Engineer: The target is a cytidine deaminase from Alphaproteobacteria. Its site consists mainly of the N-terminal helix, a nearby strand and part of a second helix, and the binder is a nanobody.

Target sequence: MEQNKALLFSNAKSVFSNAYAPYSKFNVSVSLLGKNTSIYTGVNVENSAFPQGMCAEAAAIGKMVTDGCTEIYEILVMADTKKPTTPCGGCRQRLMEFSKPNTPVYLCNLEGFLEETTMGLLLPGAFDLNTI

Starting nanobody: EVQLVESGGGLVQPGGSLTLSCAASGSTSNIYLMAWYRQAPGKKRELVAGIDKWGFKFYMDSVKGRFTISRDNAKNSVYLQMNSLRAEDTAVYYCTADKNIRGRGIFRIYWGQGTLVTVSS

A model of the two together, with the target as the first chain:
């Protein structure tokens, strides 16, 4: 629904500058609409030991699950780029754990919406223990 | 807790104008998006226009060029100037405020009680 896109955009924008990205200078923020109608935000948290960094998606999921919500209805990813920035492969897998193939994903910059897709299109053939 | 009070609704002829106002009170810190939604009888509620705290505006396509949203951050108030009104604009209009709960990055939306706009000959 169009009404959720504005909320998700505004919320990701409001926390965008809080990203801790001193090494890459590349801020990412995420908004997740939970089944409970709350919106959970996250920003990337870099580390000087690069493998210890936390993506914005993981930060938002941690907050969501801590609040007692385990289902994502819609996802927005924001980065200050001209072209869409997608979640990395690991972050796509983290998001898929709490979403469905038809879960909308909105790729944005600070000025607006760049692309709309779904989790299924982002992670075709996602790892699924039920199919092993 | 945030309370939202809408005003300015009423009966207007097609082609006419109305200004809706909404004031937020109570715990008004960390309000980011303020918006107007509308719901016609038997229809789903839809976003009409929104404005964030930095002045970025959103409009549904059918109202672009006819409606203007504005915001006064000092008064925690949002306004909707509705021009060139049509029968299809008849609805209950709801003001909303989207708040970052205790600055924790968990956002919840608060709703006013609504104000009726009727566009009829």
């Amino acid at each position: 629904m169009e009404q959720n896109k504005a909320l998700l955009f505004s919320n990701a924008k409001s926390v965008f500058s809080n990203a801790y990205a001193p090494y890459s200078k590349f801020n990412v923020s995420v908004s997740l609409l939970g089944k409970n109608t709350s919106i959970y935000t996250g920003v990337n948290v870099e580390n000087s030991a690069f493998p210890q960094g936390m993506c914005a998606e993981a930060a938002a999921i941690g907050k969501m699950v801590t609040d007692g919500c385990t289902e994502i209805y819609e996802i927005l990813v924001m980065a200050d780029t001209k072209k869409p920035t997608t979640p990395c492969g690991g972050c796509r897998q983290r998001l898929m754990e709490f979403s469905k193939p038809n879960t909308p994903v909105y790729l944005c910059n600070l000025e607006g919406f760049l692309e709309e897709t779904t989790m299924g299109l982002l992670l075709p053939g996602a790892f699924d223990l039920n199919t092993i | 807790e945030v309370q939202l009070v809408e005003s300015g609704g009423g009966l207007v002829q097609p082609g006419g104008s109305l200004t809706l106002s909404c004031a937020a009170s109570g715990s008004t810190s960390n309000i980011y998006l303020m918006a107007w939604y509308r719901q016609a009888p038997g229809k789903k509620r839809e976003l009409v226009a929104g404005i964030d705290k930095w002045g970025f505006k959103f409009y549904m396509d059918s109202v672009k060029g006819r409606f203007t949203i504005s915001r006064d951050n000092a008064k925690n108030s949002v306004y909707l100037q509705m021009n060139s009104l049509r029968a299809e604009d008849t609805a209950v209009y709801y003001c909303t405020a989207d708040k970052n709960i205790r600055g924790r990055g968990i956002f919840r939306i608060y709703w006013g009680q609504g104000t009726l706009v009727t566009v009829s000959s």

How do the two meet?

Analyst: All structures and outcomes here come from computation, not from experimental measurement. Numbering runs sequentially along each chain, without an antibody scheme. The binder's CDR1 and CDR2 loops lie along the target's first helix, and framework residues Y37 and L47 rest against target Q3. CDR3 reaches from that helix across target strand residues S38 to T41 and on to target K63 and D67.

Engineer: The first round is I106→P, in CDR3. What happens?

Analyst: The mutation is computed to be unfavorable. Binder I106 lies against target Y40 and K63, whereas the proline variant has no reliable placement. Proline restricts the backbone, which may disturb the hydrogen bonds that its neighbors make with the target strand. The starting design remains the template, meaning the best design so far.

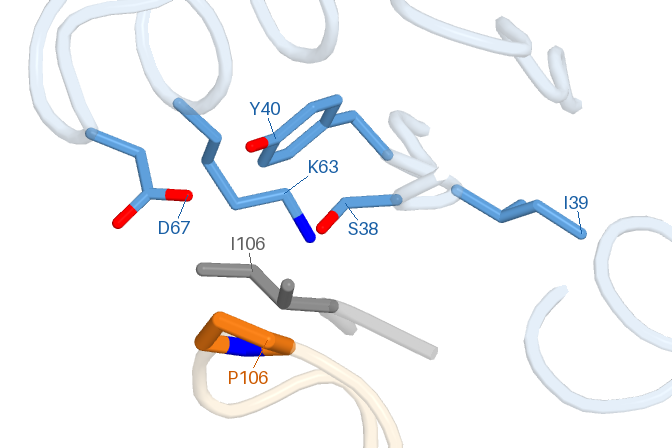
I106→P is shown near target S38, I39, Y40, K63 and D67, with the old side chain gray, the new one orange and target residues blue. Only one of the repeated predictions is pictured each time, with dashes for its possible hydrogen bonds; some don't hold up in repeat predictions, and the text doesn't count them.

Engineer: What about D98→E, near the start of CDR3?

Analyst: It is expected to reduce affinity. Binder D98 touches target L7, and with glutamate the pose becomes uncertain. The charge is unchanged, so the extra methylene may put the carboxylate somewhere less suitable.

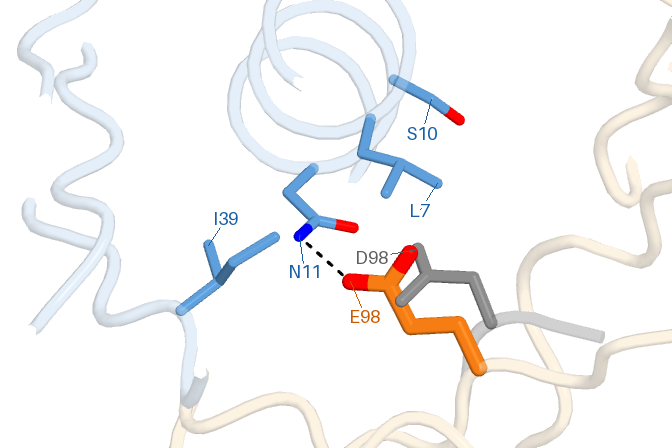
D98→E is shown with target L7, S10, N11 and I39.

Engineer: And I106→Q?

Analyst: The modelled interface deteriorates, and no dependable pose emerges. The ring of target Y40 and the hydrocarbon stem of target K63 offer isoleucine a nonpolar surface, which probably suits a polar amide less well.

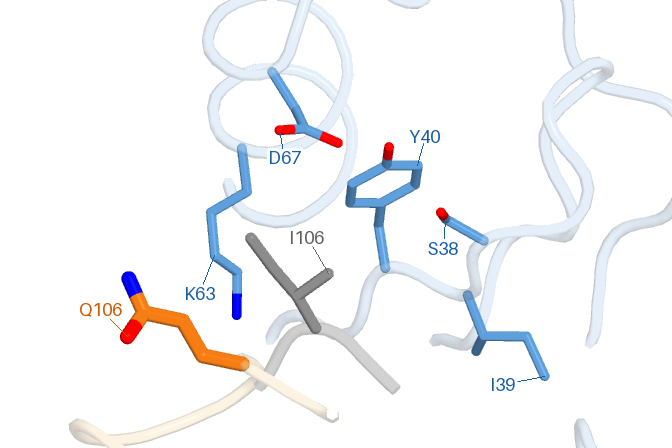
I106→Q appears beside target Y40, K63 and D67.

Engineer: How does F107→Y fare, one position along?

Analyst: It is computed to be unfavorable. Binder F107 sits against target N11 and T41 and shares a backbone hydrogen bond with target I39. Tyrosine adds only a hydroxyl, which may lack room or a partner, though the variant's placement is too uncertain to tell.

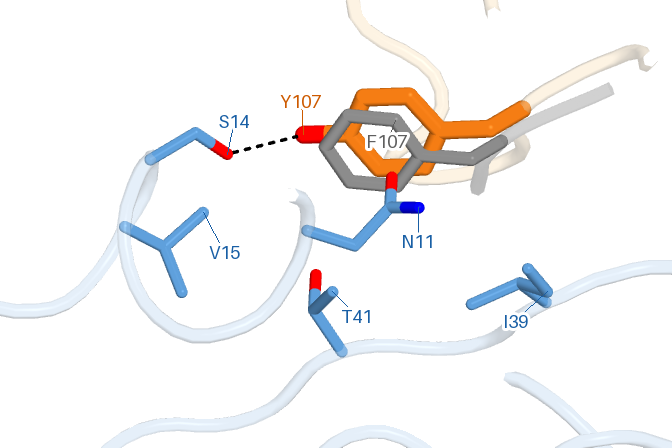
F107→Y is drawn among target N11, V15, I39 and T41.

Engineer: What does I109→F do, later in CDR3?

Analyst: This mutation is expected to reduce affinity. Binder I109 makes a hydrophobic contact with target L7, while the phenylalanine variant cannot be placed with confidence. Both side chains are nonpolar, so the ring's bulk or flat shape is the likelier problem.

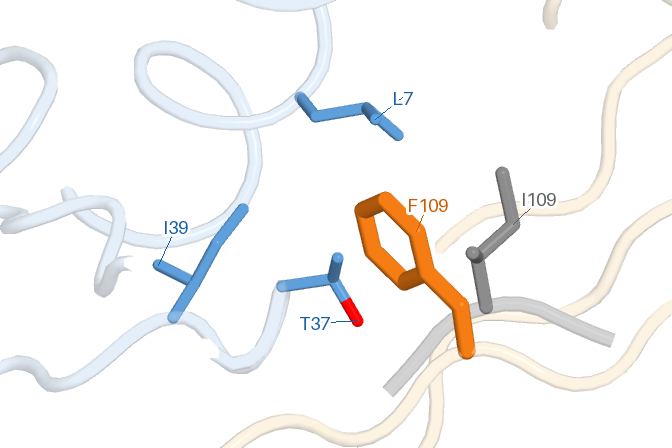
I109→F is shown with target L7, T37 and I39.

Engineer: And the same exchange at another position, I106→F?

Analyst: The modelled interface deteriorates. No trustworthy arrangement replaces isoleucine's packing against target Y40 and K63. With proline, glutamine and phenylalanine all falling behind, this position seems to depend on isoleucine's shape as well as its hydrophobicity.

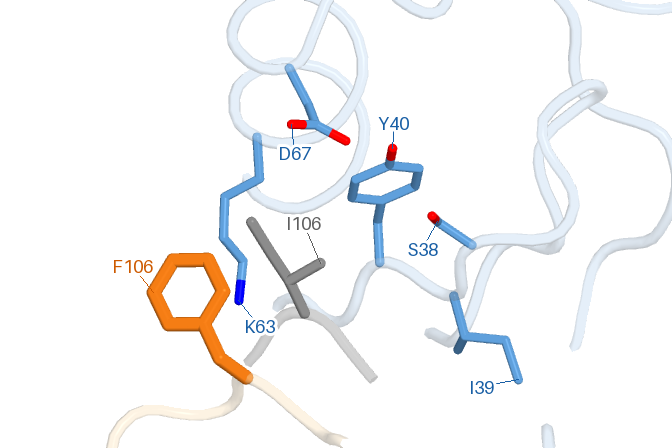
I106→F appears near target Y40, K63 and D67.

Engineer: What comes of R104→S, also in CDR3?

Analyst: It is computed to be favorable, and S104 enters the template. Both arginine and serine hydrogen-bond to target K63 through their backbone, so the contacts do not explain the gain. One possibility is that removing a long, positive side chain near a lysine eases repulsion.

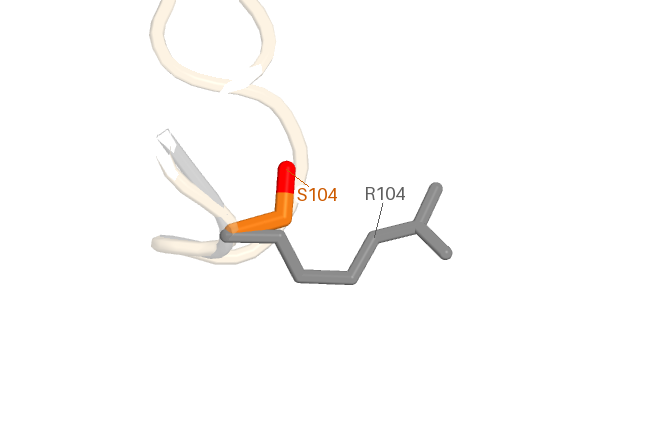
R104→S is shown alone, with no target residue close enough to draw.

Engineer: On that template, how does S104→Q/R108→K do?

Analyst: The pair is expected to reduce affinity and is not kept. Binder Q104 retains the backbone bond to target K63. Binder R108 has a hydrogen bond to target S38 and a salt bridge with target D67, but lysine only grazes S38, and binder I106 also loses its contact with D67. Arginine's broad guanidinium group may bridge partners that lysine cannot, although neither mutation is tested alone.

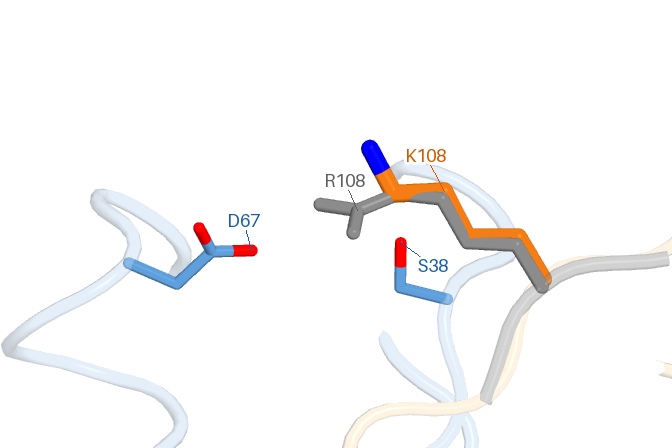
R108→K is drawn with target S38 and D67.

Engineer: What about G105→N/F107→Q?

Analyst: The modelled interface deteriorates sharply, leaving no credible pose. In the template, binder G105 hydrogen-bonds through its backbone to target T41, and binder F107 nestles among target N11, V15 and T41. A side chain in place of glycine could obstruct the close backbone approach, while glutamine gives up the aromatic packing. Either could be responsible.

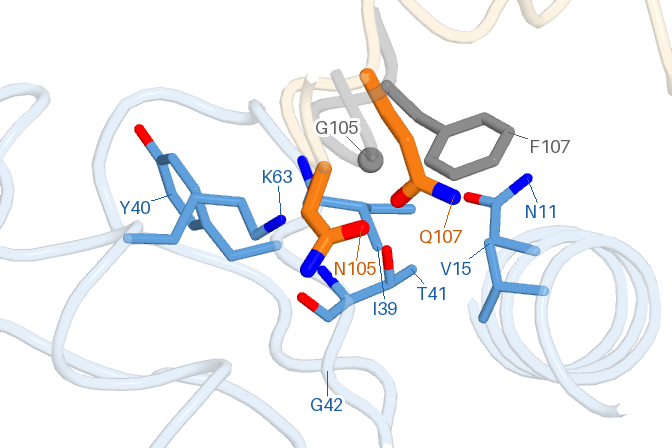
G105→N/F107→Q is laid onto the earlier design's pose, near target N11, V15, I39 and T41.

Engineer: Next is Y32→N/F56→W, in CDR1 and CDR2 respectively.

Analyst: This pair is expected to enhance affinity, and both mutations join the template. Binder Y32 leans on target S14, whereas N32 hydrogen-bonds to target S10 and N11, and to the S10 backbone too. Binder F56 only skims target K13 and E111 in the outgoing template, while the larger W56 settles against target A6 and F9. The amide seems suited to the helix's polar residues and the indole to its nonpolar ones, but their contributions cannot be separated.

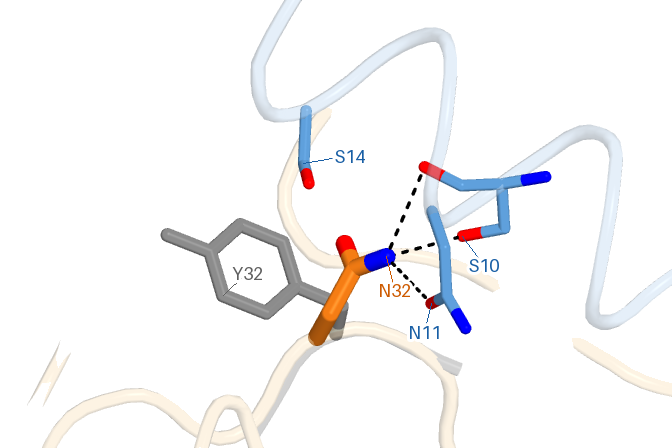
Y32→N is shown beside target S10, N11 and S14.

Engineer: How does D52→H/F107→Q, spanning CDR2 and CDR3, compare?

Analyst: It is computed to be strongly unfavorable. Binder D52 forms a salt bridge with target K13, which histidine has no negative charge to reproduce. Glutamine again removes the ring lying against target N11, V15 and T41. The variant has no reliable pose, and since F107→Q also appears in an earlier large loss, histidine's share is unclear.

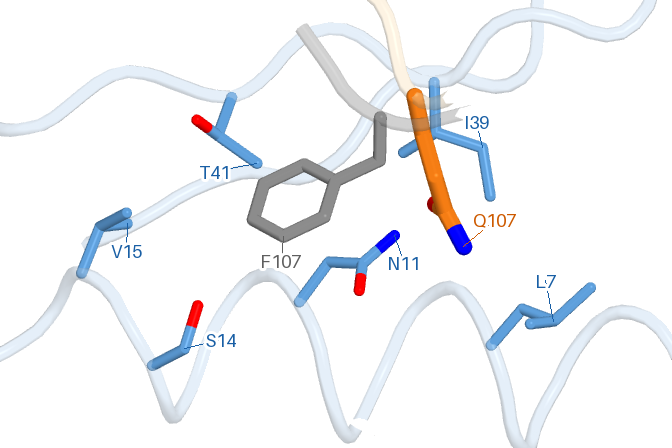
F107→Q is laid onto the earlier design's pose, among target N11, V15, I39 and T41.

Engineer: And L33→F/D52→N, in CDR1 and CDR2?

Analyst: The modelled interface deteriorates. Binder F33 adds target A6 to leucine's contacts with target L7 and S10, and binder W56 gains target F113. However, neutral N52 loses the salt bridge to target K13 and merely brushes target S10, while binder W54 also loses K13. The added packing may not repay the lost charge pair.

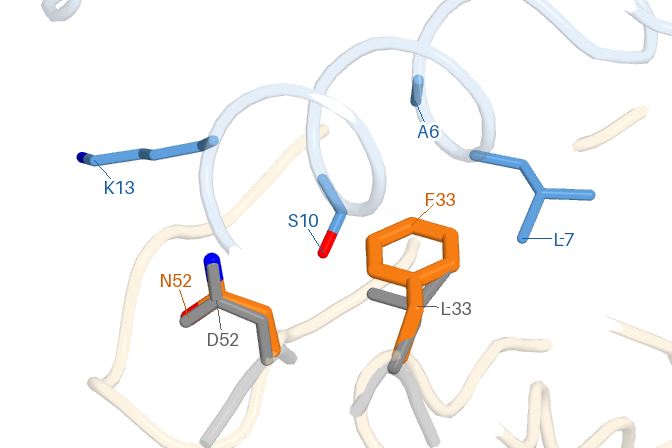
L33→F/D52→N appears with target A6, L7, S10 and K13.

Engineer: What is the outcome for W54→D/I109→L, in CDR2 and CDR3?

Analyst: The modelled interface improves greatly, and this becomes the template. Binder W54 rests on target K13, which D54 hardly reaches, and binder L109 keeps isoleucine's contact with target L7. Elsewhere, binder R45 gains a backbone hydrogen bond to target Q3, binder D52 gains a hydrogen bond to target S10, and binder W56 packs against that serine.

Contacts at the mutated positions do not explain so large a gain. A small acidic residue near the lysine, or leucine's different branching, might let the whole nanobody seat better.

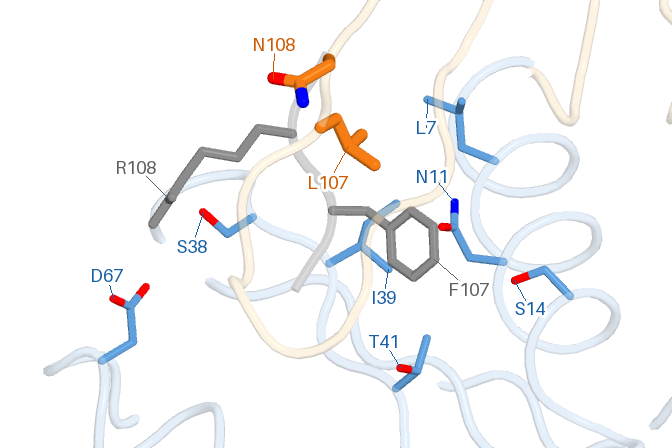
F107→L/R108→N is shown with target N11, S38, I39, T41 and D67.

Engineer: Before going on, one round belongs ahead of that one: F107→L/R108→N, made on the template that still has W54 and I109. How does it fare?

Analyst: It is expected to reduce affinity greatly and is not carried forward. The variant cannot be placed reliably. Leucine may fill the space by target N11, V15 and T41 less well than phenylalanine, and short, neutral asparagine cannot replace arginine's salt bridge with target D67.

Engineer: So which mutations carry forward from those two rounds?

Analyst: Only W54→D/I109→L, which joins binder N32, W56 and S104 in the template.

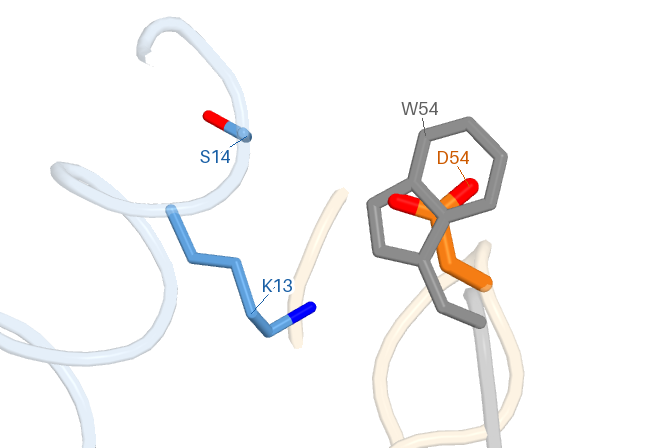
W54→D is drawn beside target K13 and S14.

Engineer: From there, what does D98→W do?

Analyst: It is computed to be about neutral, so the template stays. Binder D98 touches target L7 and hydrogen-bonds to target N11. Tryptophan keeps the first contact and trades the bond for packing against target S38 and I39. Binder L47 gains contacts with target Q3 and L7, while binder L33, R45 and L109 lose theirs with target A6, Q3 and L7, respectively. These changes appear to cancel, and tolerance of tryptophan suggests that size alone is not glutamate's problem here.

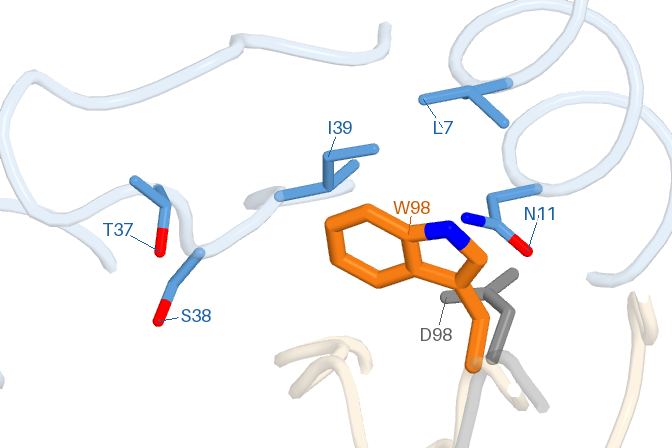
D98→W appears among target L7, N11, S38 and I39.

Engineer: How about S104→Q/F107→L?

Analyst: The modelled interface deteriorates markedly. Binder Q104 has no lasting contact, so the backbone bond to target K63 is gone. Binder L107 touches target L7, giving up phenylalanine's packing and its backbone bond to target I39. Binder Y37 gains a hydrogen bond to target Q3, but binder N32, R45 and W56 all lose contacts. Since Q104 keeps its bond in an earlier round, I suspect the missing ring unsettles the loop, though this pair cannot prove it.

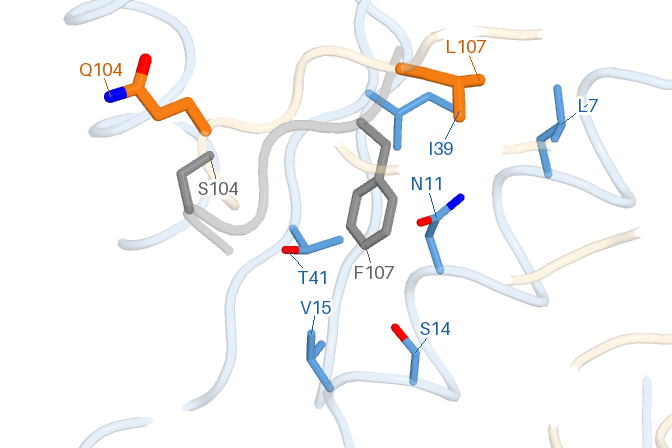
S104→Q/F107→L is shown with target L7, N11, V15, I39 and T41.

Engineer: What follows from N32→Y/D52→M?

Analyst: That combination is computed to be highly unfavorable. Binder Y32 returns to target S14, abandoning asparagine's hydrogen bonds to target S10 and N11. Binder M52 touches target S10 and K13 without aspartate's hydrogen bond or salt bridge. Binder W56 loses both of those residues as well, and binder L33 loses target A6. Packing seems a poor substitute for polar pairing along this part of the helix.

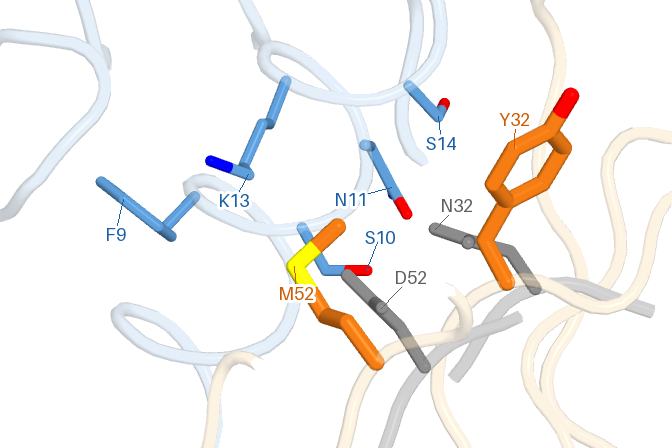
N32→Y/D52→M is drawn near target S10, N11, K13 and S14.

Engineer: And L33→T/N100→D, in CDR1 and CDR3?

Analyst: Predicted affinity is essentially unchanged, and the template is retained. Binder T33 keeps target L7, loses target A6 and uses its hydroxyl to hydrogen-bond with target S10, plausibly an even trade. Binder position 100 makes no persistent contact with either side chain.

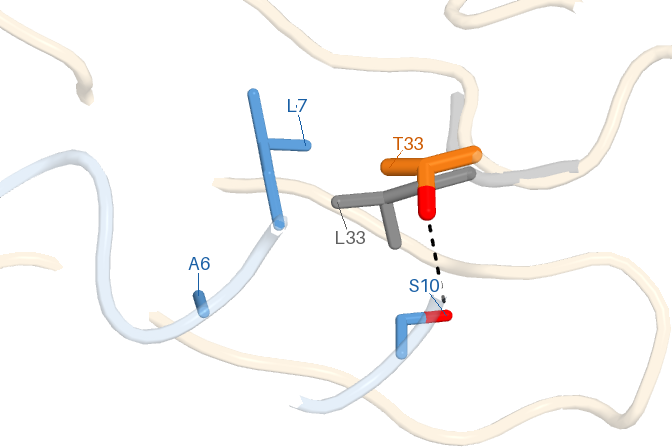
L33→T appears beside target A6, L7 and S10.

Engineer: Which design comes out best overall?

Analyst: The one carrying Y32→N/W54→D/F56→W/R104→S/I109→L. Its interface is predicted with confidence and is computed to be far more favorable than the starting one.

Final nanobody: EVQLVESGGGLVQPGGSLTLSCAASGSTSNINLMAWYRQAPGKKRELVAGIDKDGWKFYMDSVKGRFTISRDNAKNSVYLQMNSLRAEDTAVYYCTADKNIRGSGIFRLYWGQGTLVTVSS

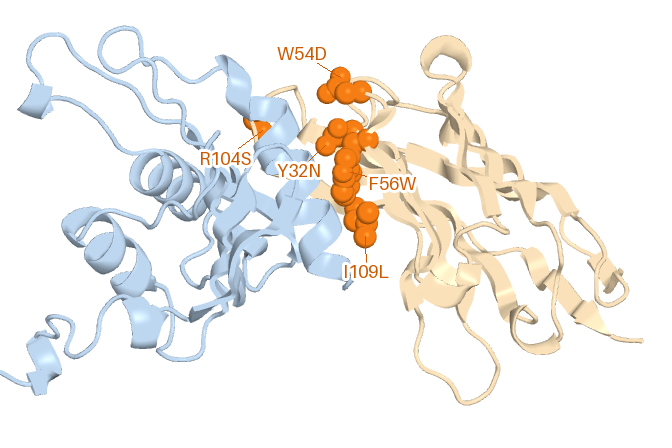
The whole final complex is shown with the target pale blue, the binder pale orange and side chains that differ from the start as orange spheres.

Engineer: What does this target want from a binder?

Analyst: Along the target strand, the predictions favor a CDR3 that pairs backbone to backbone through binder G105 and F107. They favor isoleucine at binder 106 against target Y40 and K63, phenylalanine at 107 between helix and strand, and arginine at 108 reaching target S38 and D67. Serine is preferred to arginine at binder 104.

Along the first helix, they favor short polar partners: binder N32 for target S10 and N11, and binder D52 for target S10 and K13. Around these sit aromatic binder W56 and F58, with aliphatic L109 on target L7 and a small acidic residue at binder 54. The preferences at binder 32, 52, 54, 56, 105 and 108, and for leucine at 109, rest on paired mutations, so they are less certain individually.

The predictions argue against replacing binder I106 or F107, removing the charge of D52, shortening R108, or placing glutamate at 98 or phenylalanine at 109. They leave some freedom at binder 33 and 100, and tolerate tryptophan at 98.